Refining a minibinder against a DUF721 domain-containing protein

The target is a DUF721 domain-containing protein from Hydrogenophaga sp.

Target sequence: MAVPRTPGCFSLQEAVGAAPALAQLRERADASRRCLELVRPMLPPGLRQQVLAGPIGDGEWCLLVSHAAAAAKLRQLVPAMCDALHANGAQVSAIRIKVQTVGR

Starting binder: SPPSPRVIQIAIILAIELEENPNFLKEMGSKKDARAILKFLKGATKEAEKEEDEEEREELKALFKKAMKKVRKKIKADGDDDEDDDDD

The predicted pose of the binder on its target:
């Protein structure tokens, strides 16, 4: 019976798991994505495809958007988004809108 | 197969933190942490190559490569003769 050759590949997941800073970032990214999914239904349909979950921490959530015009619309929705997040138990006291041109 | 949305999102957030939060790099406590982040970004760059939309793919790759440059600069600034782990 032939034994399969052991992979010589470096495990990227093991390297990620060993870094406390990256583990925290992963947890914050998951929290940010949950915030986005909570508020996404509130957004006009065209805007929903233009937003990405951004950094979150210290009670501030950054919501990324692809265009300045979309950012202006999002800023008008910030109070309602904050209310929706609080109603769902998220500890977010401020939402920052950042124009970021990475796709979508 | 399509790129992992979670890997890409984490990498985007990391790139923005590196760009906007000067204390983020100081709060990396060790070279080991910085090197792990560098390897994650290298993997995320490869993951971005799976993106079907050419414009999106190239924007993600550019963002992640810029982030990697900042991490390499941090590793170098910590006063070490860095062993070469950078493949241009």
């Amino acid at each position: 019976m032939a034994v399969p050759r052991t992979p010589g590949c470096f495990s990227l997941q093991e390297a990620v798991g060993a870094a406390p800073a990256l583990a925290q970032l992963r947890e914050r990214a998951d929290a940010s994505r949950r915030c986005l999914e909570l508020v996404r239904p509130m957004l006009p349909p065209g805007l929903r495809q233009q937003v990405l979950a951004g950094p979150i921490g210290d009670g501030e959530w950054c919501l990324l958007v692809s265009h300045a015009a979309a950012a202006a619309k999002l800023r008008q929705l910030v109070p309602a988004m904050c209310d929706a997040l609080h109603a769902n138990g998220a500890q977010v006291s401020a939402i920052r809108i950042k124009v970021q041109t990475v796709g979508r | 197969s399509p790129p992992s949305p979670r890997v890409i999102q984490i990498a985007i957030i990391l790139a923005i933190e590196l760009e906007e939060n000067p204390n983020f790099l100081k709060e990396m406590g060790s070279k080991k942490d910085a090197r792990a982040i560098l390897k994650f970004l290298k993997g995320a760059t490869k993951e971005a190559e799976k993106e079907e939309d050419e414009e999106e793919r190239e924007e993600l790759k550019a963002l992640f490569k810029k982030a990697m440059k900042k991490v390499r600069k941090k590793i170098k600034a910590d006063g070490d003769d860095d062993e070469d782990d950078d493949d241009d």

Structures and outcomes alike are computed rather than measured, with each effect judged by comparing predicted interfaces.

1. What happens with methionine in place of Glu59 and aspartate in place of Ala62, both in the binder's fourth helix? Result: predicted binding is stronger, and this becomes the working design. The binder shifts on the target. Where Glu59 lay against the target's Val102, Met59 nestles among its Leu52, Leu64, Val65 and Ser66, a largely nonpolar patch that probably suits a flexible, uncharged chain. Ala62 had no lasting contact, but Asp62 meets the target's Val102 and hydrogen-bonds to the Gly103 backbone. Either replacement, or both, could explain the gain.

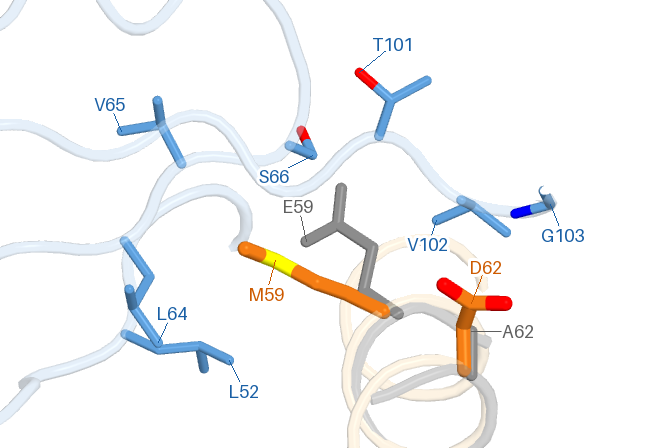
Methionine in place of Glu59 and aspartate in place of Ala62 near the target's Leu52, Leu64 and Val102, with the old binder laid onto the new pose, old side chains gray, new ones orange and target residues blue. Throughout, dashed lines are the polar contacts of just the one model drawn; the description keeps to bonds found in a majority of the models.

2. How does the binder fare with arginine in place of Glu58 and serine in place of Asp62? Result: predicted affinity is about the same, so the working design stays. Position 58 only grazes the target's Val102, whichever charge it carries. Ser62 still rests on that valine but lacks the hydrogen bond to the target's Gly103, which suggests that this bond is dispensable.

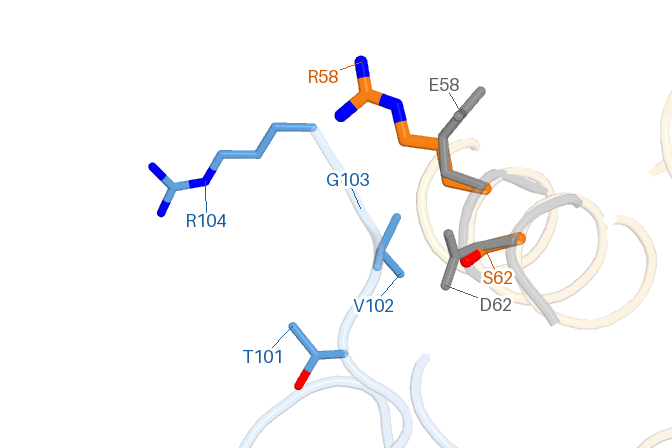
Serine in place of Asp62 and arginine in place of Glu58, beside the target's Val102 and Gly103.

3. What comes of methionine in place of Glu19, in the binder's first helix, and phenylalanine in place of Lys66, in its fourth? Result: the pair is predicted to be harmless but is not kept. Met19 leans on the target's Lys98, giving up a salt bridge to it and a hydrogen bond to Gln100. Phe66 trades hydrogen bonds with the target's Thr101 and Arg104 backbone for contact with Val102. The new packing may offset the lost polar bonds.

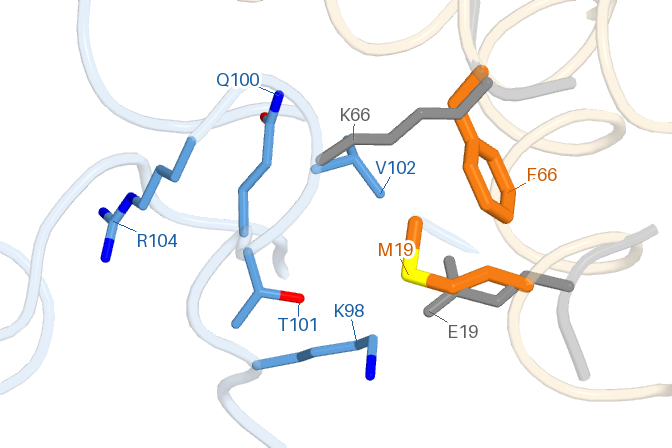
Methionine in place of Glu19 and phenylalanine in place of Lys66, with the target's Lys98, Gln100, Thr101, Val102 and Arg104.

4. What if the binder has phenylalanine in place of Ile37, leucine in place of Asp53 and tyrosine in place of Met59? Result: it is a much poorer predicted binder and is set aside. The pose moves. Phe37 keeps the contact with the target's Leu22, while Leu53, in a loop, loses the one with its Gln49. Tyr59 lies on the target's Val102, away from the patch that methionine filled. A rigid ring may fit that patch badly, though the other replacements could share the blame.

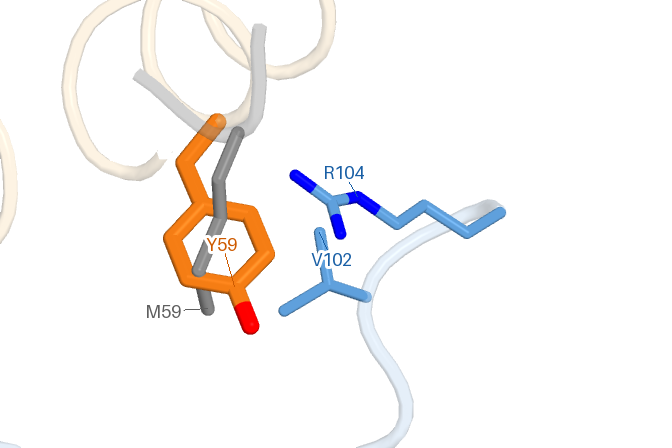
Tyrosine in place of Met59 near the target's Val102 and Arg104, with the old binder laid onto the new pose.

5. What is the effect of isoleucine in place of Met28, in the binder's second helix, and serine in place of Glu55, in its fourth? Result: predicted binding hardly changes, and neither is adopted. Met28 only brushed the target's Ala21, and Ile28 has no consistent contact. The short Ser55 loses the glutamate's hydrogen bonds to the target's Gln50 and Ser66, so these appear to add little.

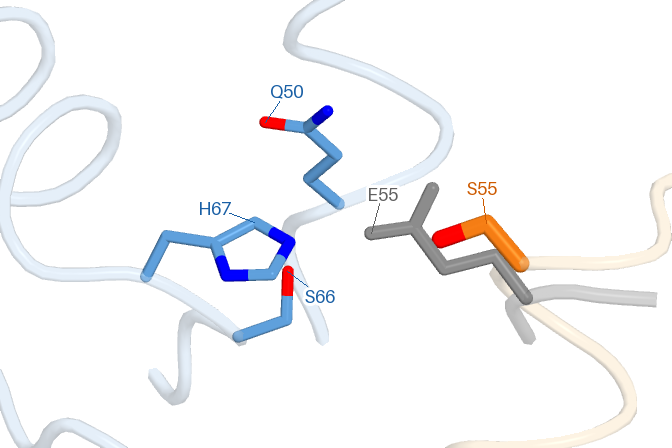
Serine in place of Glu55, beside the target's Gln50, Ser66 and His67.

6. How do leucine in place of Ile12 and methionine in place of Leu63 affect the binder? Result: they are predicted to be very harmful, and the working design stands. Both keep their predecessors' partners, Leu12 on the target's Leu52 and Met63 on its Gln100. Elsewhere, the binder's Ile16, Glu19 and Asp53 lose contacts with the target's Lys98, Gln100 and Gln49, respectively, while a couple of others form. These differences do not clearly explain so large a drop, although side-chain shape may matter here.

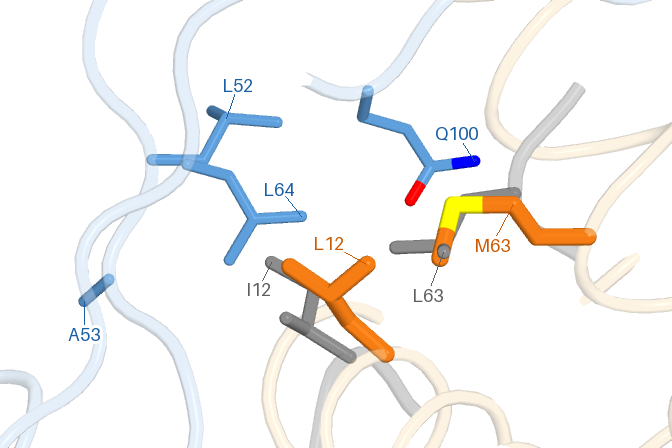
Leucine in place of Ile12 and methionine in place of Leu63, with the target's Leu52, Ala53, Leu64 and Gln100.

7. What follows from tyrosine in place of Pro2, aspartate in place of Ser4 and isoleucine in place of Phe40? Result: predicted affinity holds roughly level, and the working design is retained. Binder positions 2 and 4 have no regular target contact before or after. In the third helix, Phe40 lay against the target's Phe10 and Leu22, whereas Ile40 meets its Leu12. One hydrophobic contact seems able to stand in for another here.

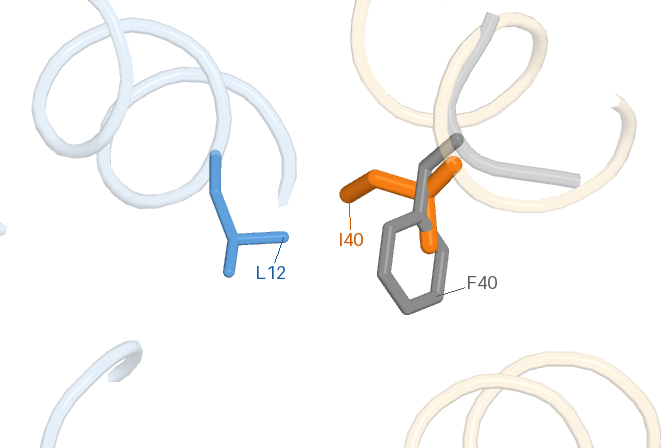
Isoleucine in place of Phe40 near the target's Leu12, with the old binder laid onto the new pose.

8. What do alanine in place of Ile13, histidine in place of Glu19 and glutamate in place of Met59 do to the binder? Result: predicted binding is far weaker, and the variant is dropped. It has no reliable modelled position, so new contacts cannot be described. Ile13 had covered the target's Leu25, Ala29, Gly54 and Pro55, Glu19 had paired with its Lys98, and Met59 had filled the patch around its Leu52. Removing nonpolar packing at two sites together is a plausible cause, but no replacement is isolated.

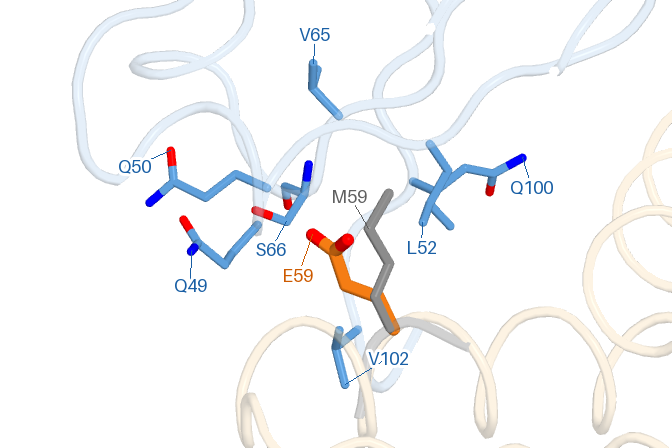
Glutamate in place of Met59 near the target's Leu52, Val65 and Ser66, with the variant laid onto the earlier design's pose.

9. What about glycine in place of Ala36, glutamate in place of Ile37 and lysine in place of Glu56? Result: the set is predicted to be harmless and is not carried forward. Gly36 loosens the binder's contact with the target's Ala18. Glu37 still lies on the target's Leu22 and also reaches Ala19, perhaps through the nonpolar stem of its side chain. Lys56 settles against the target's Leu52, which Glu56 only skimmed.

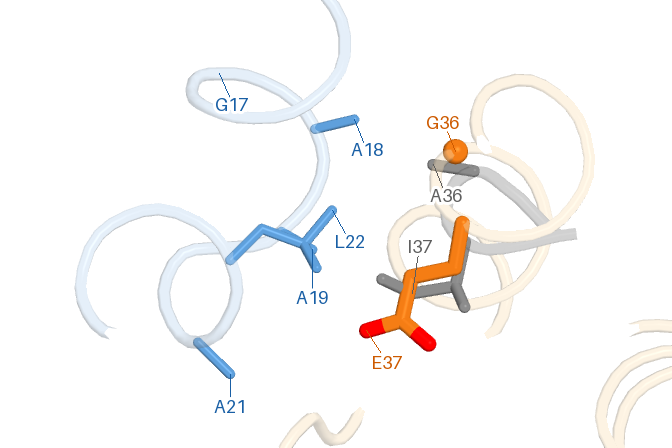
Glutamate in place of Ile37 and glycine in place of Ala36, with the target's Ala18, Ala19 and Leu22.

10. How does the binder respond to isoleucine in place of Glu47 and valine in place of Glu58? Result: it is neither a better nor a poorer predicted binder, so the working design remains. Position 47 has no sustained contact in either form. Val58 presses on the target's Val102 more than glutamate did, but this small hydrophobic contact brings no evident reward.

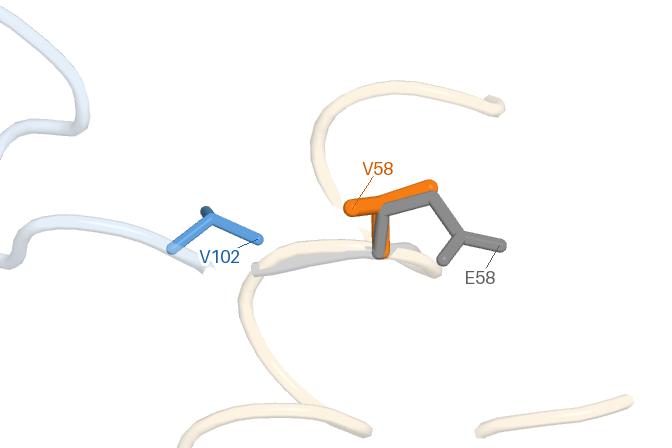
Valine in place of Glu58, next to the target's Val102.

11. What happens with glutamate in place of Pro3, valine in place of Ile13 and tyrosine in place of Phe24? Result: predicted affinity is higher, and all three enter the working design. Pro3 made no stable contact, whereas Glu3, at the start of the binder's first helix, hydrogen-bonds to the backbone of the target's Leu12. Val13 keeps the target's Ala29 and Pro55 but lets go of Leu25 and Gly54. Tyr24, like phenylalanine, just grazes the target's Ala21 and Leu25. The new bond or a subtly better fit may be responsible, but the credit cannot be divided.

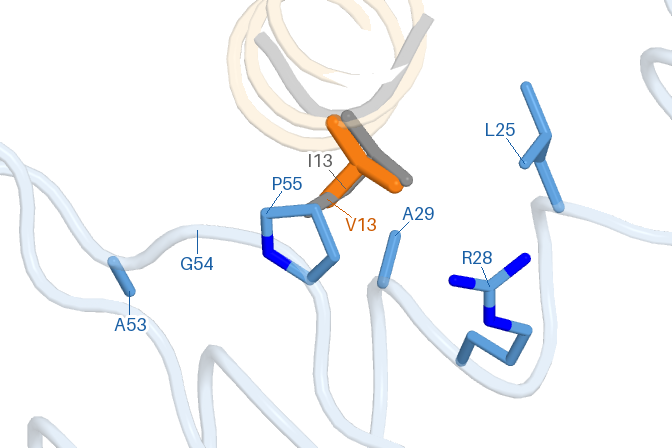
Valine in place of Ile13, among the target's Leu25, Ala29, Gly54 and Pro55.

12. What is the effect of glutamine in place of Arg6 and asparagine in place of Asp53? Result: predicted binding is much as before, and neither is kept. The binder's Arg6 touched the target's Leu12 and formed a salt bridge with Asp30, but sat near the positive Arg26 and Arg33. Gln6, which only brushes that last arginine, sheds both attraction and repulsion, and the two may cancel. Asn53 preserves the contact with the target's Gln49.

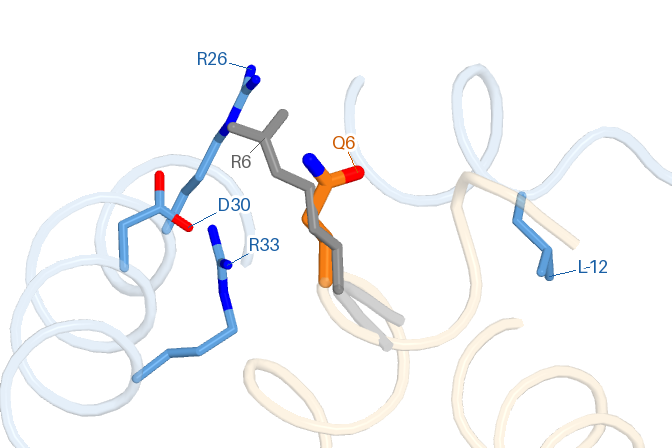
Glutamine in place of Arg6, with the target's Leu12, Arg26, Asp30 and Arg33.

13. How does the binder do with alanine in place of Pro5 and histidine in place of Glu56? Result: these are predicted to be harmless, and the working design is unchanged. Pro5 had only a glancing contact with the target's Arg33, which Ala5 lacks. His56 skims the target's Gln49 and Leu52 as glutamate did. Both positions seem too peripheral to matter much.

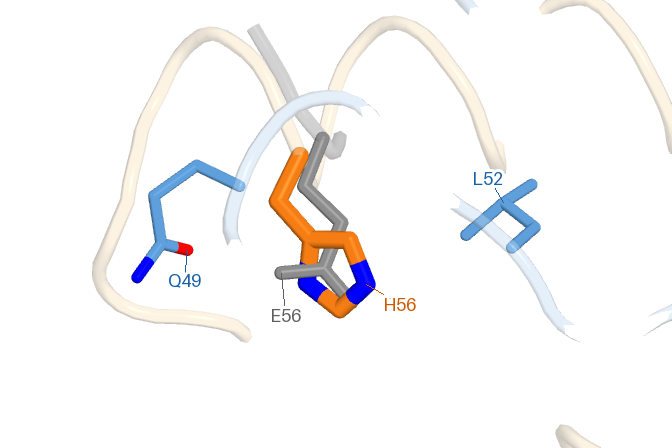
Histidine in place of Glu56, near the target's Gln49 and Leu52.

14. What comes of glutamate in place of Pro2, valine in place of Ile37 and glutamine in place of Leu60? Result: predicted affinity stays about where it was, and none is adopted. The binder's position 2 still has no fixed partner. Val37 keeps the contact with the target's Leu22, and Gln60 the one with its Leu52. A smaller or more polar side chain apparently serves at these two spots.

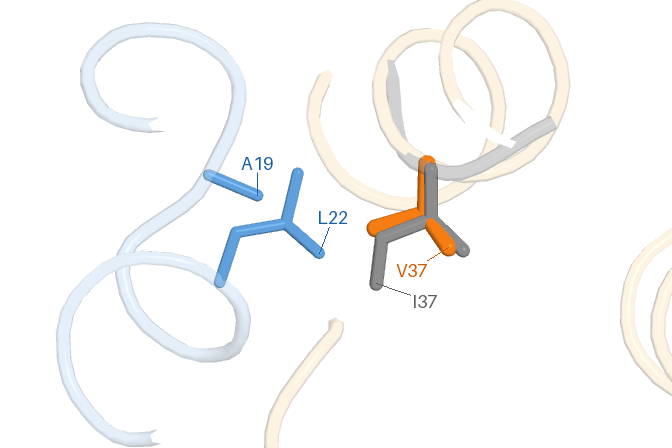
Valine in place of Ile37, beside the target's Ala19 and Leu22.

15. What if the binder carries valine in place of Ile16 and asparagine in place of Asp53? Result: it is a comparable predicted binder and does not displace the working design. Val16 rests on Pro55 and Leu64 in the target's strands, as isoleucine did, so the shorter branched chain seems sufficient. Asn53 again holds on to the target's Gln49, suggesting that this contact needs no charge.

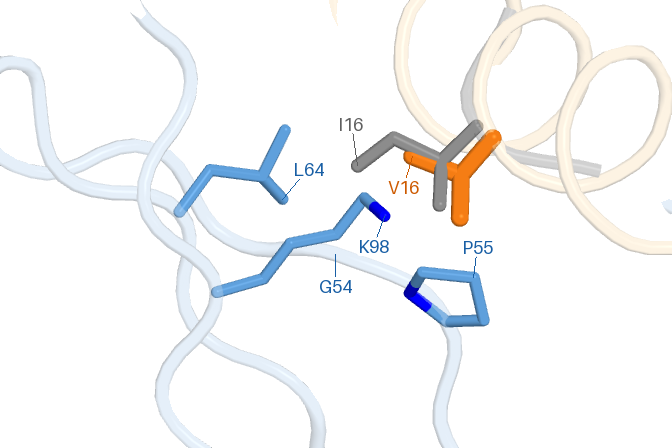
Valine in place of Ile16, with the target's Gly54, Pro55, Leu64 and Lys98.

16. What do lysine in place of Glu20 and tryptophan in place of Tyr24 bring? Result: predicted binding is weaker, so the working design is retained. The binder's Glu20 formed salt bridges with the target's Arg96 and Lys98. Lys20 loses both and sits near another positive target residue, Arg28. The larger Trp24 makes fuller contact with the target's Ala21 and Leu25. The charge reversal is the likelier cause, though it is not tested alone.

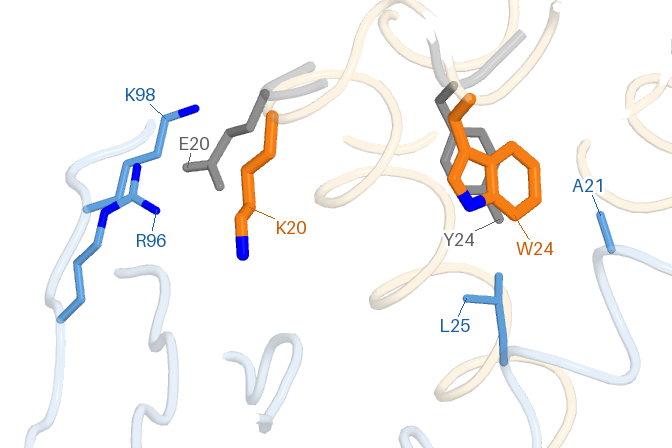
Lysine in place of Glu20 and tryptophan in place of Tyr24, with the target's Ala21, Leu25, Arg96 and Lys98.

17. How do glutamate in place of Pro2 and leucine in place of Ile10 affect the binder? Result: predicted affinity is essentially unchanged, and the pair is left behind. Glu2 again finds no partner. Ile10 lay on the target's Arg26 and Ala29, while Leu10 keeps the alanine and reaches Leu12, Leu22 and Leu25. Touching more hydrophobic residues does not necessarily improve the prediction.

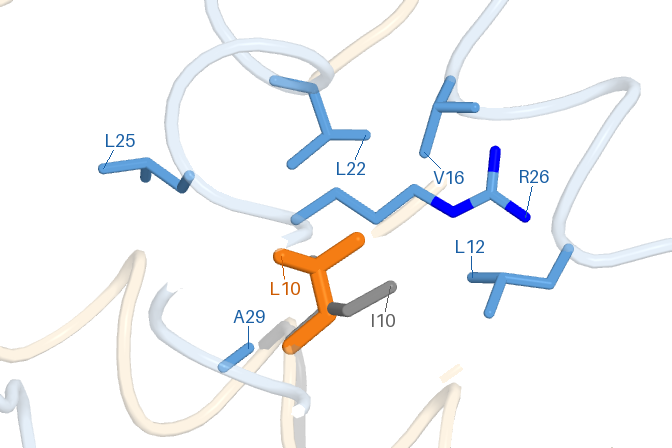
Leucine in place of Ile10, among the target's Leu12, Leu22, Leu25, Arg26 and Ala29.

18. What follows from asparagine in place of Arg6, isoleucine in place of Lys39 and leucine in place of Lys46? Result: the trio is predicted to be harmless but is not taken up. Asn6 lies against the target's Arg33, with neither the salt bridge to Asp30 nor the clash of like charges, consistent with the balance inferred in step 12. Binder positions 39 and 46 have no lasting target contact either way.

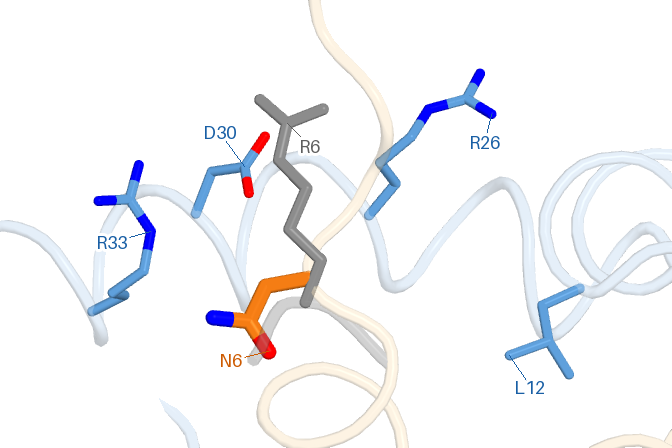
Asparagine in place of Arg6, with the target's Leu12, Arg26, Asp30 and Arg33.

19. What happens with methionine in place of Asp33 and aspartate in place of Glu55? Result: predicted binding is about as strong as before, and the working design stays. In the binder's third helix, Met33 reaches the target's Leu22, where aspartate only brushed Ala18, Ala19 and Pro20. The shorter Asp55 loses the hydrogen bonds to the target's Gln50 and Ser66, and as with serine, there is no evident net cost.

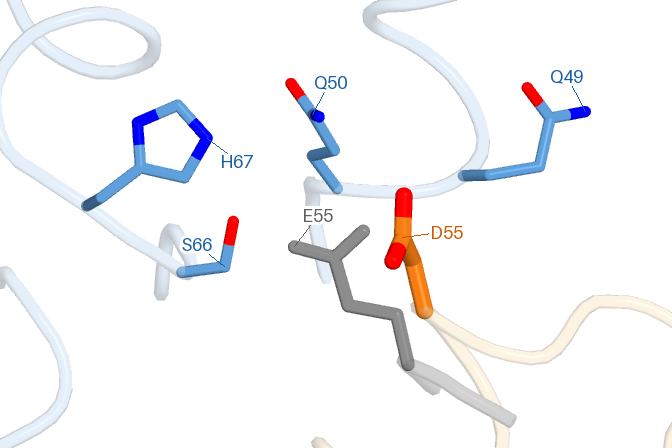
Aspartate in place of Glu55, near the target's Gln49, Gln50, Ser66 and His67.

The best design overall comes from step 11 and is a better predicted binder than the start. It carries Met59 and Asp62 from step 1, together with Glu3, Val13 and Tyr24.

Final binder: SPESPRVIQIAIVLAIELEENPNYLKEMGSKKDARAILKFLKGATKEAEKEEDEEEREMLKDLFKKAMKKVRKKIKADGDDDEDDDDD

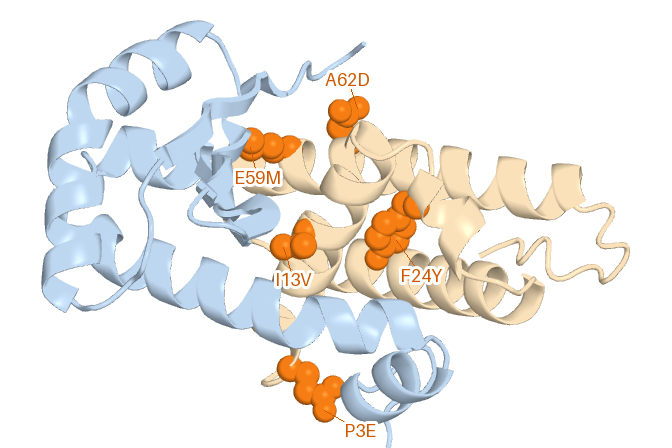
The whole final complex, with the target pale blue, the binder pale orange and side chains that differ from the start as orange spheres.

What does this target want? Replacements always come in groups, so lessons about single positions are inferences. The predictions favor a nonpolar face on the binder's first helix: Ile12 against the target's Leu52, valine or isoleucine at 13 against its Ala29 and Pro55, and either one at 16 against its Pro55 and Leu64. In the fourth helix they favor Met59, lodged among the target's Leu52, Leu64 and Val65, with Leu63 alongside. They also favor an acidic side chain at binder position 20, facing the target's Arg96 and Lys98, and Glu3 may add a useful backbone hydrogen bond.

Binder positions 6, 37, 55, 56, 58 and 62 appear to accept varied chemistry, and extra hydrophobic contact at the margins earns little. The predictions disfavor the combinations that put tyrosine or glutamate at 59, alanine at 13 or lysine at 20, as well as the seemingly mild pairing of Leu12 with Met63.